# A nanobody against a Salinibacterium thioesterase family protein

The target is a thioesterase family protein from an unclassified Salinibacterium, possibly one domain of it: MDAYGHVNNVEILRLVEEARVRVLWRGDGSVHDVPTAVLDPGTGSTWTVVARLETEYLAQMPYLRQPIDIEVWFGAIGGASFDMSFELFSPAGLVPRVLFARASVTLVTVDAGDGRPTRIPRSYREAWADYTEEPVAFTRRSRG

The starting binder is a nanobody (VHH): EVQLVESGGGLVQAGGSLRLSCVASGIPISNLFLAWYRQPPGNERDWVATIDLLSGIYADSVKGRFTVSRDNAKNTLYLQMNSLEPEDTATYYCWDILNDIWGQGTLVTVSS

Structure prediction before any mutation:
Amino acid sequence: MDAYGHVNNVEILRLVEEARVRVLWRGDGSVHDVPTAVLDPGTGSTWTVVARLETEYLAQMPYLRQPIDIEVWFGAIGGASFDMSFELFSPAGLVPRVLFARASVTLVTVDAGDGRPTRIPRSYREAWADYTEEPVAFTRRSRG
Amino acid sequence: EVQLVESGGGLVQAGGSLRLSCVASGIPISNLFLAWYRQPPGNERDWVATIDLLSGIYADSVKGRFTVSRDNAKNTLYLQMNSLEPEDTATYYCWDILNDIWGQGTLVTVSS
Repeated sequence: MDAYGHVNNVEILRLVEEARVRVLWRGDGSVHDVPTAVLDPGTGSTWTVVARLETEYLAQMPYLRQPIDIEVWFGAIGGASFDMSFELFSPAGLVPRVLFARASVTLVTVDAGDGRPTRIPRSYREAWADYTEEPVAFTRRSRG
Repeated sequence: EVQLVESGGGLVQAGGSLRLSCVASGIPISNLFLAWYRQPPGNERDWVATIDLLSGIYADSVKGRFTVSRDNAKNTLYLQMNSLEPEDTATYYCWDILNDIWGQGTLVTVSS
């Protein structure tokens, strides 16, 4: 939180990370896993590492008591890498709906044991296919 | 669009050193996620090292002997190979993981 009572950039990145974990990783059983949560921290042989993170801050996020609404989807899915897009909105039901930030994360699948890059398993591709859309668009310049 | 060209291979005696280069074109190397692989004669490609933003991750067989680094000004990834062993004989490739692009490779032969 910054000196003016708003959510700072570090906290926004933490929210993106929490959303990413929820979408990709199976939980401990305390809540239902989403269909895309195919990575298993206990028994899985595949992990991810973040290769690139891009963010664009569009409006200051006030400190809110209601949870913000984060939309998450998959972008390009390559052989050993994939993109995820994020849009962080004001809490559901509040009017007007405000877009606070956009983020794009590029991840590489790696072996959990030694960290070598591995191909994305076919079952992961299948689980993610229905949740794939056009990636978030940023202000021009460093595309790619 | 993105091209990778390896160089610096050659014949070296066991215990010697070589530095391999992988020159990228078409995109700044700082925007790439890069790894070194090697293919011993008659075998499949095997992982050697991956470089992230600040450090390298190495296969156990090369840990402590090989070092990855990059020079953004020259758009070049390096593999410094020290204390070479005959088992290090292979064609060495760099791989742009994000774009799934391989170089053509550079041959390293370590004589016993």

The site on the target combines strands, which carry Val49, Ala51, Arg52 and Val108, with loops around Ala80 and from Asp114 to Arg119. Residues are numbered sequentially along each chain, not by an antibody scheme. All structures and changes in binding here are predicted, not measured.

At the start, the binder's Phe33 in CDR1 and Ile97 and Leu98 in CDR3 cover a nonpolar patch formed by the target's Ala51, Val108 and Pro117, while its Trp95 rests on target Ala80. In the framework, Trp47 lies along the target's Asp114, Arg116 and Pro117, and Asp46 forms a salt bridge with that arginine. Each mutant is compared with the template, the best design up to that point.

## CDR3 and CDR1 around target Ala51

The binder is changed by I97L+L98G. What follows for predicted binding is severe impairment. In the template, Ile97 sits against target Val108 and Pro117, and Leu98 against target Ala51; the mutant cannot be placed on the target with confidence. Leucine moves the branch point of one side chain, and glycine removes the other and loosens the loop. Either could undo the fit.

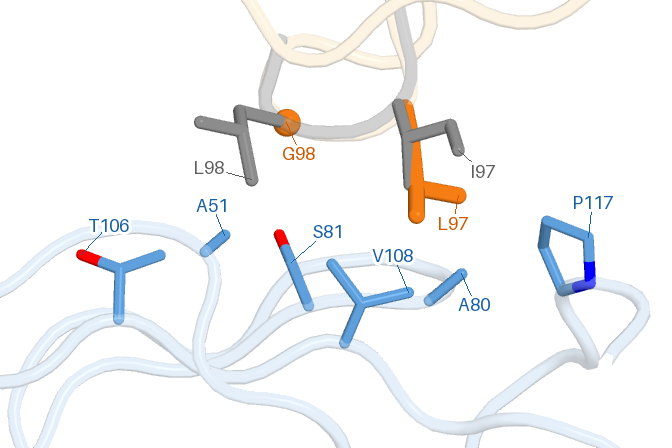
I97L+L98G laid onto the template's pose near target Ala51, Val108 and Pro117, with old side chains in gray, new ones in orange and target residues in blue. Dashes in these pictures mark polar contacts in a single prediction; the discussion ignores those that don't recur across predictions.

If N31E+L98S is applied to the binder, binding is expected to fall sharply. Asn31 in CDR1 only grazes target Arg52, whereas Leu98 covers target Ala51, and no reliable pose remains to show their replacements. A small polar serine is plausibly a poor partner for that methyl group, but this pair alone cannot assign the loss.

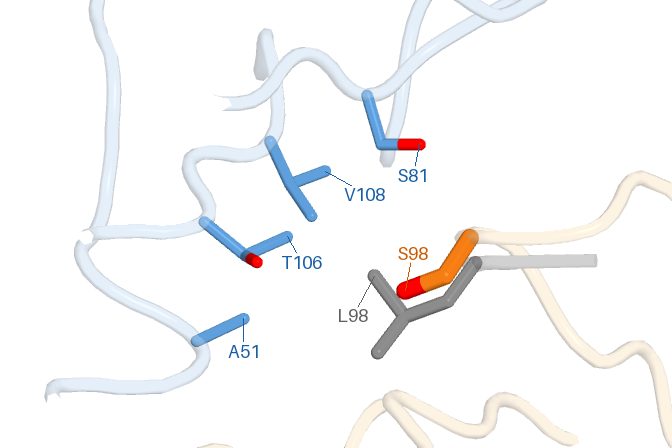
L98S beside target Ala51, Ser81, Thr106 and Val108.

The F33L substitution is predicted to reduce affinity for the target greatly. The template's Phe33 spans target Ala51 and Val108, and with leucine the binding mode becomes uncertain. Since both side chains are hydrophobic, the likely issue is shape: with its neighbors unchanged, leucine may not cover what the flat ring covers.

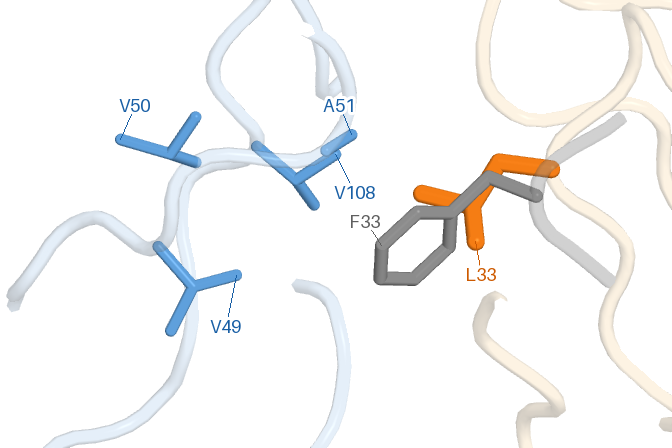
F33L beside target Val49, Val50, Ala51 and Val108.

The I57F+L98F mutant should, by the prediction, bind far less avidly than the template. Ile57 in CDR2 just reaches target Asp114, and Leu98 lies on target Ala51. No dependable complex emerges with the phenylalanines. A rigid ring may be hard to accommodate at either position.

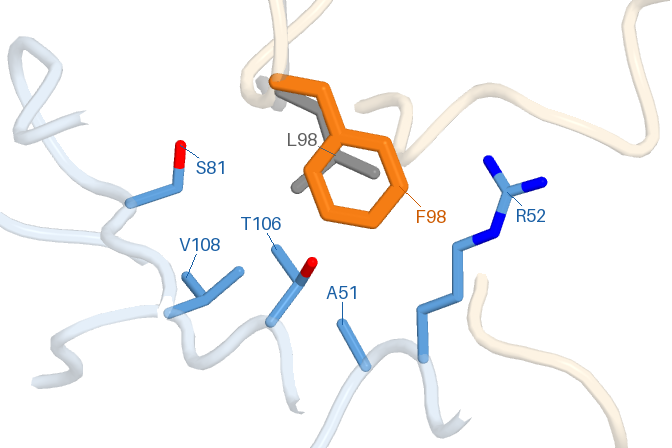
L98F beside target Ala51, Arg52, Ser81, Thr106 and Val108.

The binder is changed by N31F+I97E, and what follows is a large computed loss of binding. Again the pose is unresolved. Phenylalanine replaces an asparagine that merely brushes target Arg52, while glutamate puts a charge where Ile97 meets target Val108 and Pro117. Burying a carboxylate on nonpolar surface is costly, which makes I97E the likelier cause, though it is not isolated.

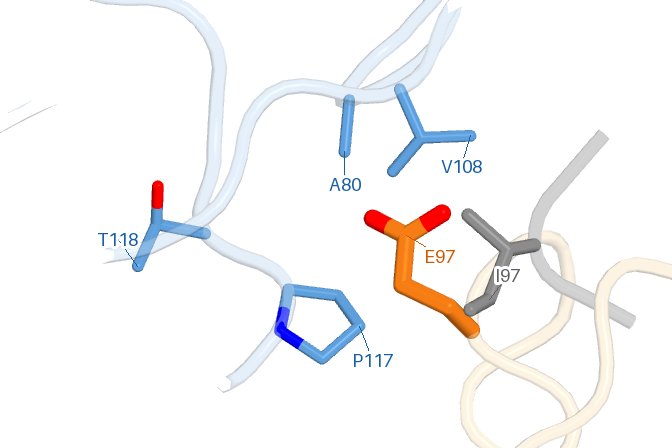
I97E beside target Ala80, Val108 and Pro117.

If N31E alone is applied, binding is predicted to go up. The faint contact with target Arg52 becomes a hydrogen bond from the backbone of Glu31. An acid near an arginine is reasonable chemistry, but no salt bridge appears, so the gain may come from how the loop sits. The result also points to L98S as the damaging half of N31E+L98S. N31E enters the template.

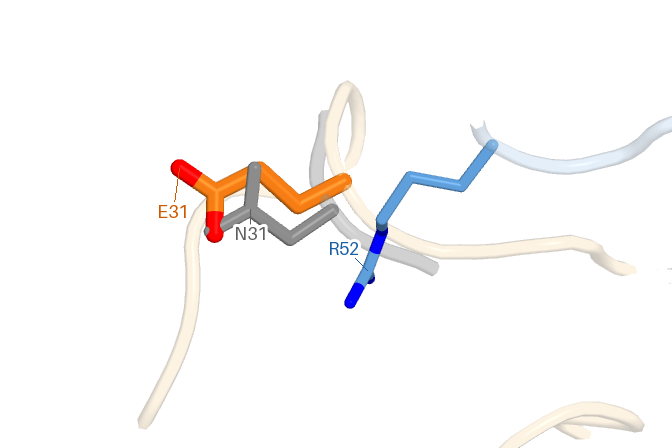
N31E beside target Arg52.

The L32T+I97L substitutions are predicted to weaken affinity severely. Leu32 in CDR1 has no persistent contact with the target, while Ile97 now touches target Ala80 as well as Val108 and Pro117. The mutant has no trustworthy pose. Leucine may fit this surface less well than its isomer, although an effect of Thr32 on CDR1 cannot be excluded.

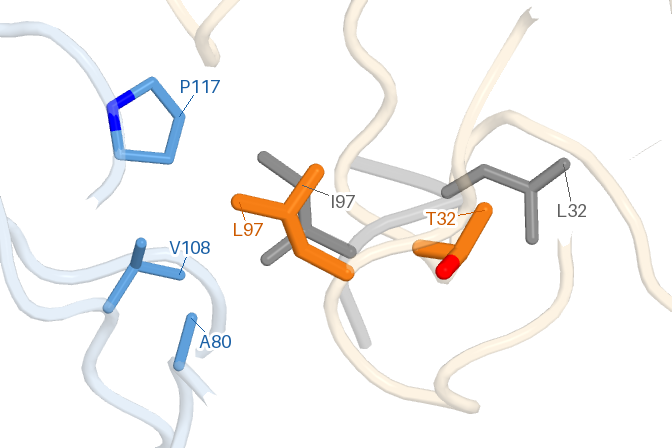
I97L+L32T, with target Ala80, Val108 and Pro117.

The T50L+I97L+L98K mutant is expected to bind much less avidly than the template. Thr50 in CDR2 only skims target Pro117, but the other mutations alter both Ile97 and Leu98 on the nonpolar patch, with lysine bringing a charge toward target Ala51. The complex is too uncertain to separate their effects. Every mutant carrying I97L has fared badly, always in company with other mutations.

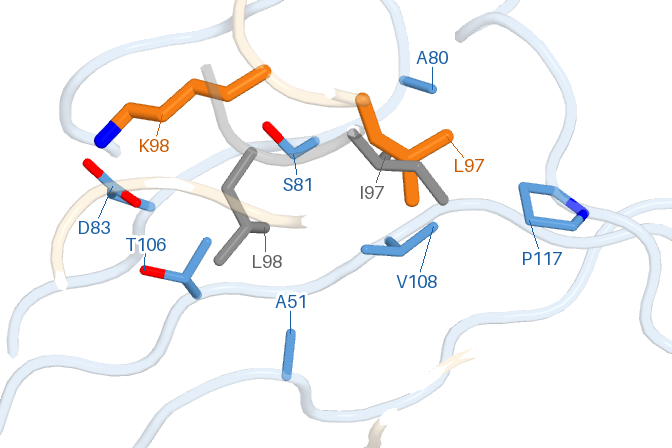
I97L+L98K beside target Ala51, Ala80, Asp83, Val108 and Pro117.

## CDR2 and its neighboring loops

The binder is changed by F33A+D52I. What follows for predicted binding is enhancement. Ala33 keeps only a light touch on target Ala51 and Val108. In CDR2, where Asp52 makes no lasting contact, Ile52 takes over both of those residues and also reaches target Val49. The binder's Glu31 trades its backbone hydrogen bond for a salt bridge with target Arg52, Trp95 gains target Pro117, and Leu98 gains target Thr106.

Set against F33L, this suggests that the patch needs covering but that another position can do the job, with alanine perhaps making room for isoleucine. Neither mutation is tested alone, and both join the template.

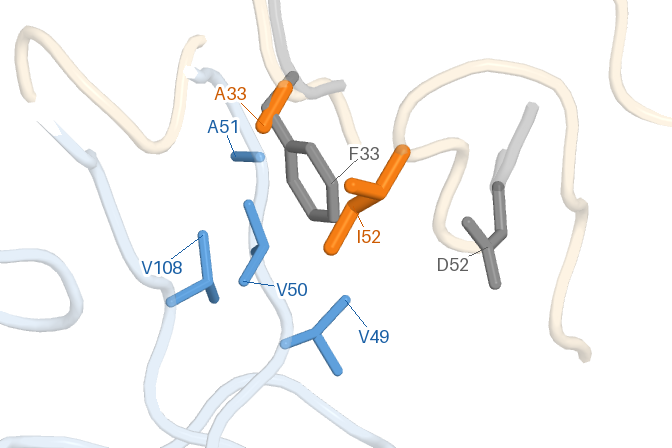
F33A+D52I beside target Val49, Val50, Ala51 and Val108.

If I57L+I97M is applied, binding is computed to rise, and the pose shifts. Ile57 only brushes target Asp114 and Gly115, whereas Leu57 settles against target Val49. Met97 keeps the isoleucine's contacts with target Val108 and Pro117, adds Ala80, and forms backbone-to-backbone hydrogen bonds with target Gly79, Ala80 and Ser81. Its flexible, unbranched side chain may let the main chain approach more closely.

Elsewhere, the binder's Leu53 now rests on target Val50 and hydrogen-bonds to it through both backbones, and framework Tyr37 meets target Pro117. Glu31 loses its salt bridge to target Arg52, and Ile52 leaves target Ala51 and Val108. The credit belongs to the pair, and both are carried forward.

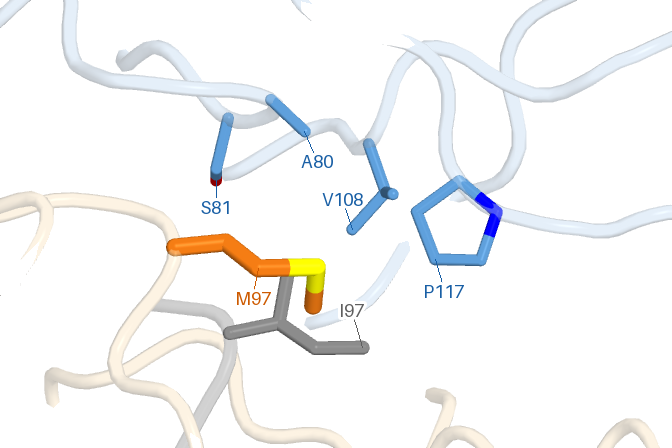
I97M beside target Ala80, Ser81, Val108 and Pro117.

The L32T+S55G+G56T substitutions are predicted to enhance affinity. None of these CDR1 and CDR2 positions contacts the target steadily before or after, so the contacts do not explain the gain. Moving a glycine along CDR2 might favor the bound loop shape. L32T is tolerated here, which adds to the suspicion on I97L in L32T+I97L, although the template differs. All three enter the template.

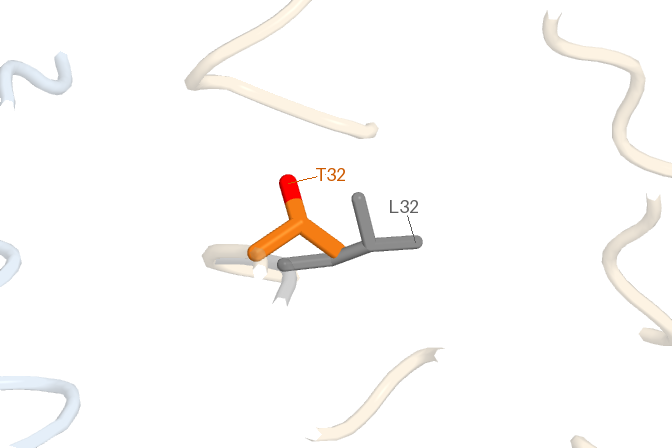
L32T, with no target residue close enough to be drawn.

## CDR3 and CDR1 along the target's strands and loops

The L98I+D100E mutant is expected to bind far less avidly than the template. In the current pose, Leu98 nestles against target Ala76, Ser81, Phe82 and Asp83, while Ile98 meets target Thr106 instead. Asp100 in CDR3 lies against target Gly79 and forms a salt bridge with Arg119; the longer Glu100 hydrogen-bonds to the Gly79 backbone and loses the bridge.

The binder's Tyr37 also leaves target Pro117, and Trp95 leaves target Gly79 and Ala80. New hydrogen bonds from the backbones of Ser30 and Met97, to target Arg52 and Ser81 respectively, do not compensate. Both mutations preserve chemical class, so geometry appears to matter.

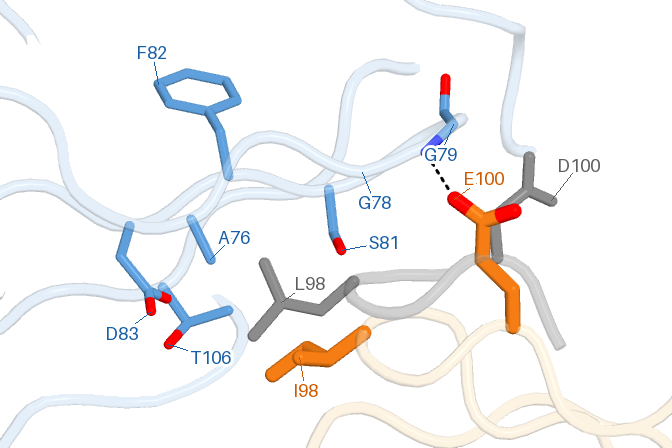
L98I+D100E beside target Ala76, Gly79, Ser81, Phe82, Asp83 and Thr106.

The binder is changed by A33V+M97I, and the modelled consequence for binding is a large impairment. Ala33 lightly touches target Ala51, Ser81, Thr106 and Val108, whereas Val33 presses on target Ala51 and Arg52. Ile97 keeps target Ala80 and Pro117 but loses Val108 and the backbone pairing with Gly79 through Ser81. The binder's Ser30 gains a hydrogen bond to target Arg52, but Tyr37 and Trp95 lose the same contacts as in the previous mutant. Branching at 97 may obstruct the close approach, or added bulk at 33 may push the binder away.

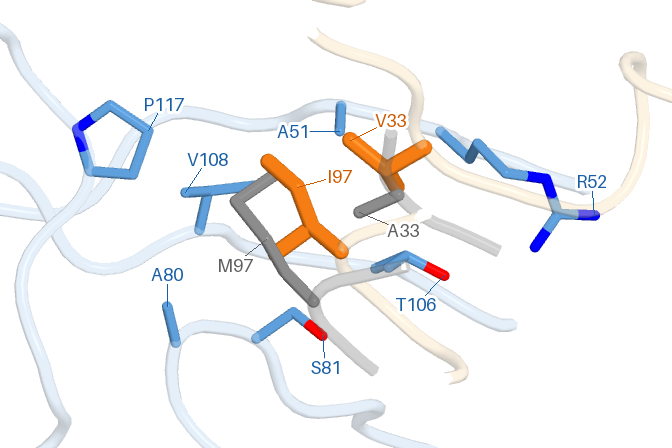
M97I+A33V beside target Ala51, Arg52, Ala80, Ser81, Val108 and Pro117.

If A33F+I52L is applied, binding is predicted to drop steeply. The restored Phe33 lies against target Ala51, Arg52 and Thr106, but Leu52 only grazes target Val49 and Val108, where Ile52 sits firmly on Val49. The binder's Leu53 loses its backbone bond to target Val50, and Trp47 loses target Gly115. Thr50 gains target Pro117, while Tyr37 swaps its packing there for a hydrogen bond to the proline's backbone. The ring that suits the starting pose may crowd this one, though I52L could equally disturb CDR2.

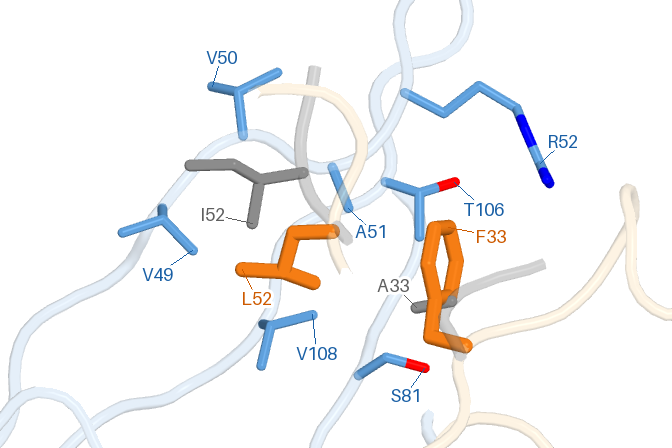
A33F+I52L beside target Val49, Val50, Ala51, Arg52, Thr106 and Val108.

The E31R substitution is predicted to be about neutral for affinity. In the template, Glu31 lies against Arg141 in a target helix and forms a salt bridge with it; Arg31 pairs with target Glu54 instead. With both charges within reach, one bridge apparently stands in for the other. The template keeps Glu31.

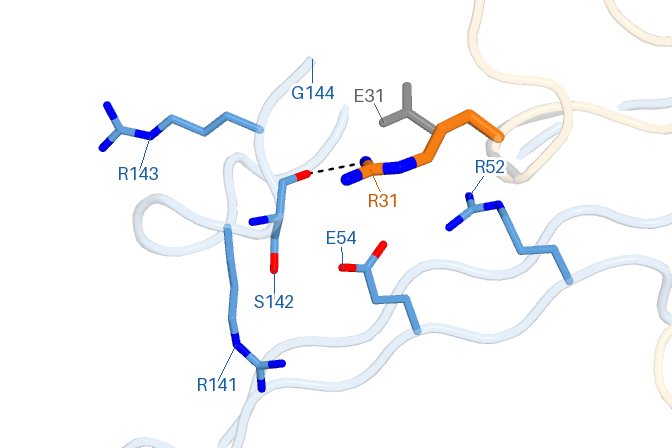
E31R beside target Arg52, Glu54 and Arg141.

The L98V mutant should bind much less avidly than the template, according to the prediction. Leu98 reaches target Ala76, Ser81, Phe82 and Asp83, but the shorter valine only skims target Gly78, Ser81 and Thr106. The binder's Met97 loses its backbone bond to target Ser81, Trp95 loses target Gly79, and Tyr37 loses target Pro117. This single mutation suggests that leucine's reach and shape help seat the whole of CDR3.

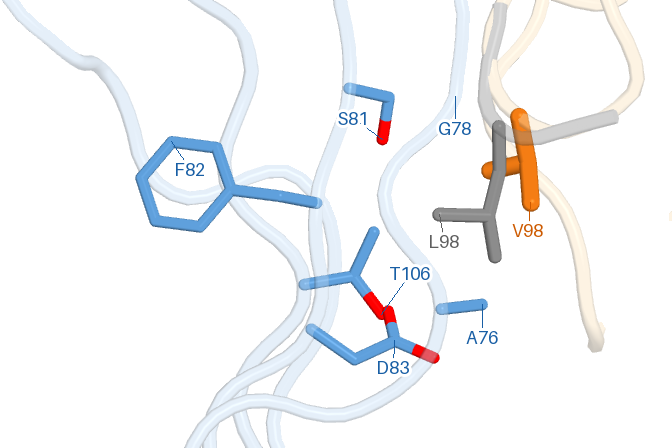
L98V beside target Ala76, Gly78, Ser81, Phe82, Asp83 and Thr106.

## The whole interface

The best design carries N31E+L32T+F33A+D52I+S55G+G56T+I57L+I97M. It is predicted to bind far better than the starting nanobody, with a confidently modelled interface.

Its sequence is: EVQLVESGGGLVQAGGSLRLSCVASGIPISETALAWYRQPPGNERDWVATIILLGTLYADSVKGRFTVSRDNAKNTLYLQMNSLEPEDTATYYCWDMLNDIWGQGTLVTVSS

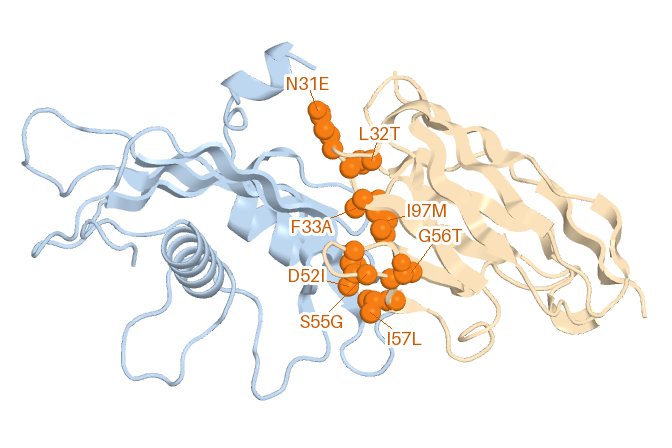
The final complex, with the target in pale blue, the binder in pale orange and side chains that differ from the start as orange spheres.

The predictions favor a binder that combines nonpolar packing with backbone pairing. In CDR3, they favor flexible Met97 over target Ala80, Val108 and Pro117, its backbone bonded to target Gly79 through Ser81, with Trp95 alongside and Leu98 against target Ala76 and Ser81 through Asp83. In CDR2, they favor aliphatic Ile52 and Leu57 on target Val49, and Leu53 paired with target Val50, together with a small alanine at binder position 33.

Around this core, the binder's Tyr37 and Trp47 rest on target Pro117, and its Asp46 and Asp100 pair with target Arg116 and Arg119 respectively. Binder position 31 accepts either glutamate or arginine in the final pose.

The clearest thing to avoid is replacing the binder's Leu98: every mutant that does so is predicted to bind far worse, although only valine is tested alone. On the evidence of combined mutations, the predictions also disfavor leucine or glutamate at 97, lengthening Asp100, and, once the pose has shifted, a return to isoleucine at 97 or added bulk at 33. At these closely fitted positions, a side chain of similar chemistry but different shape is not a safe substitute.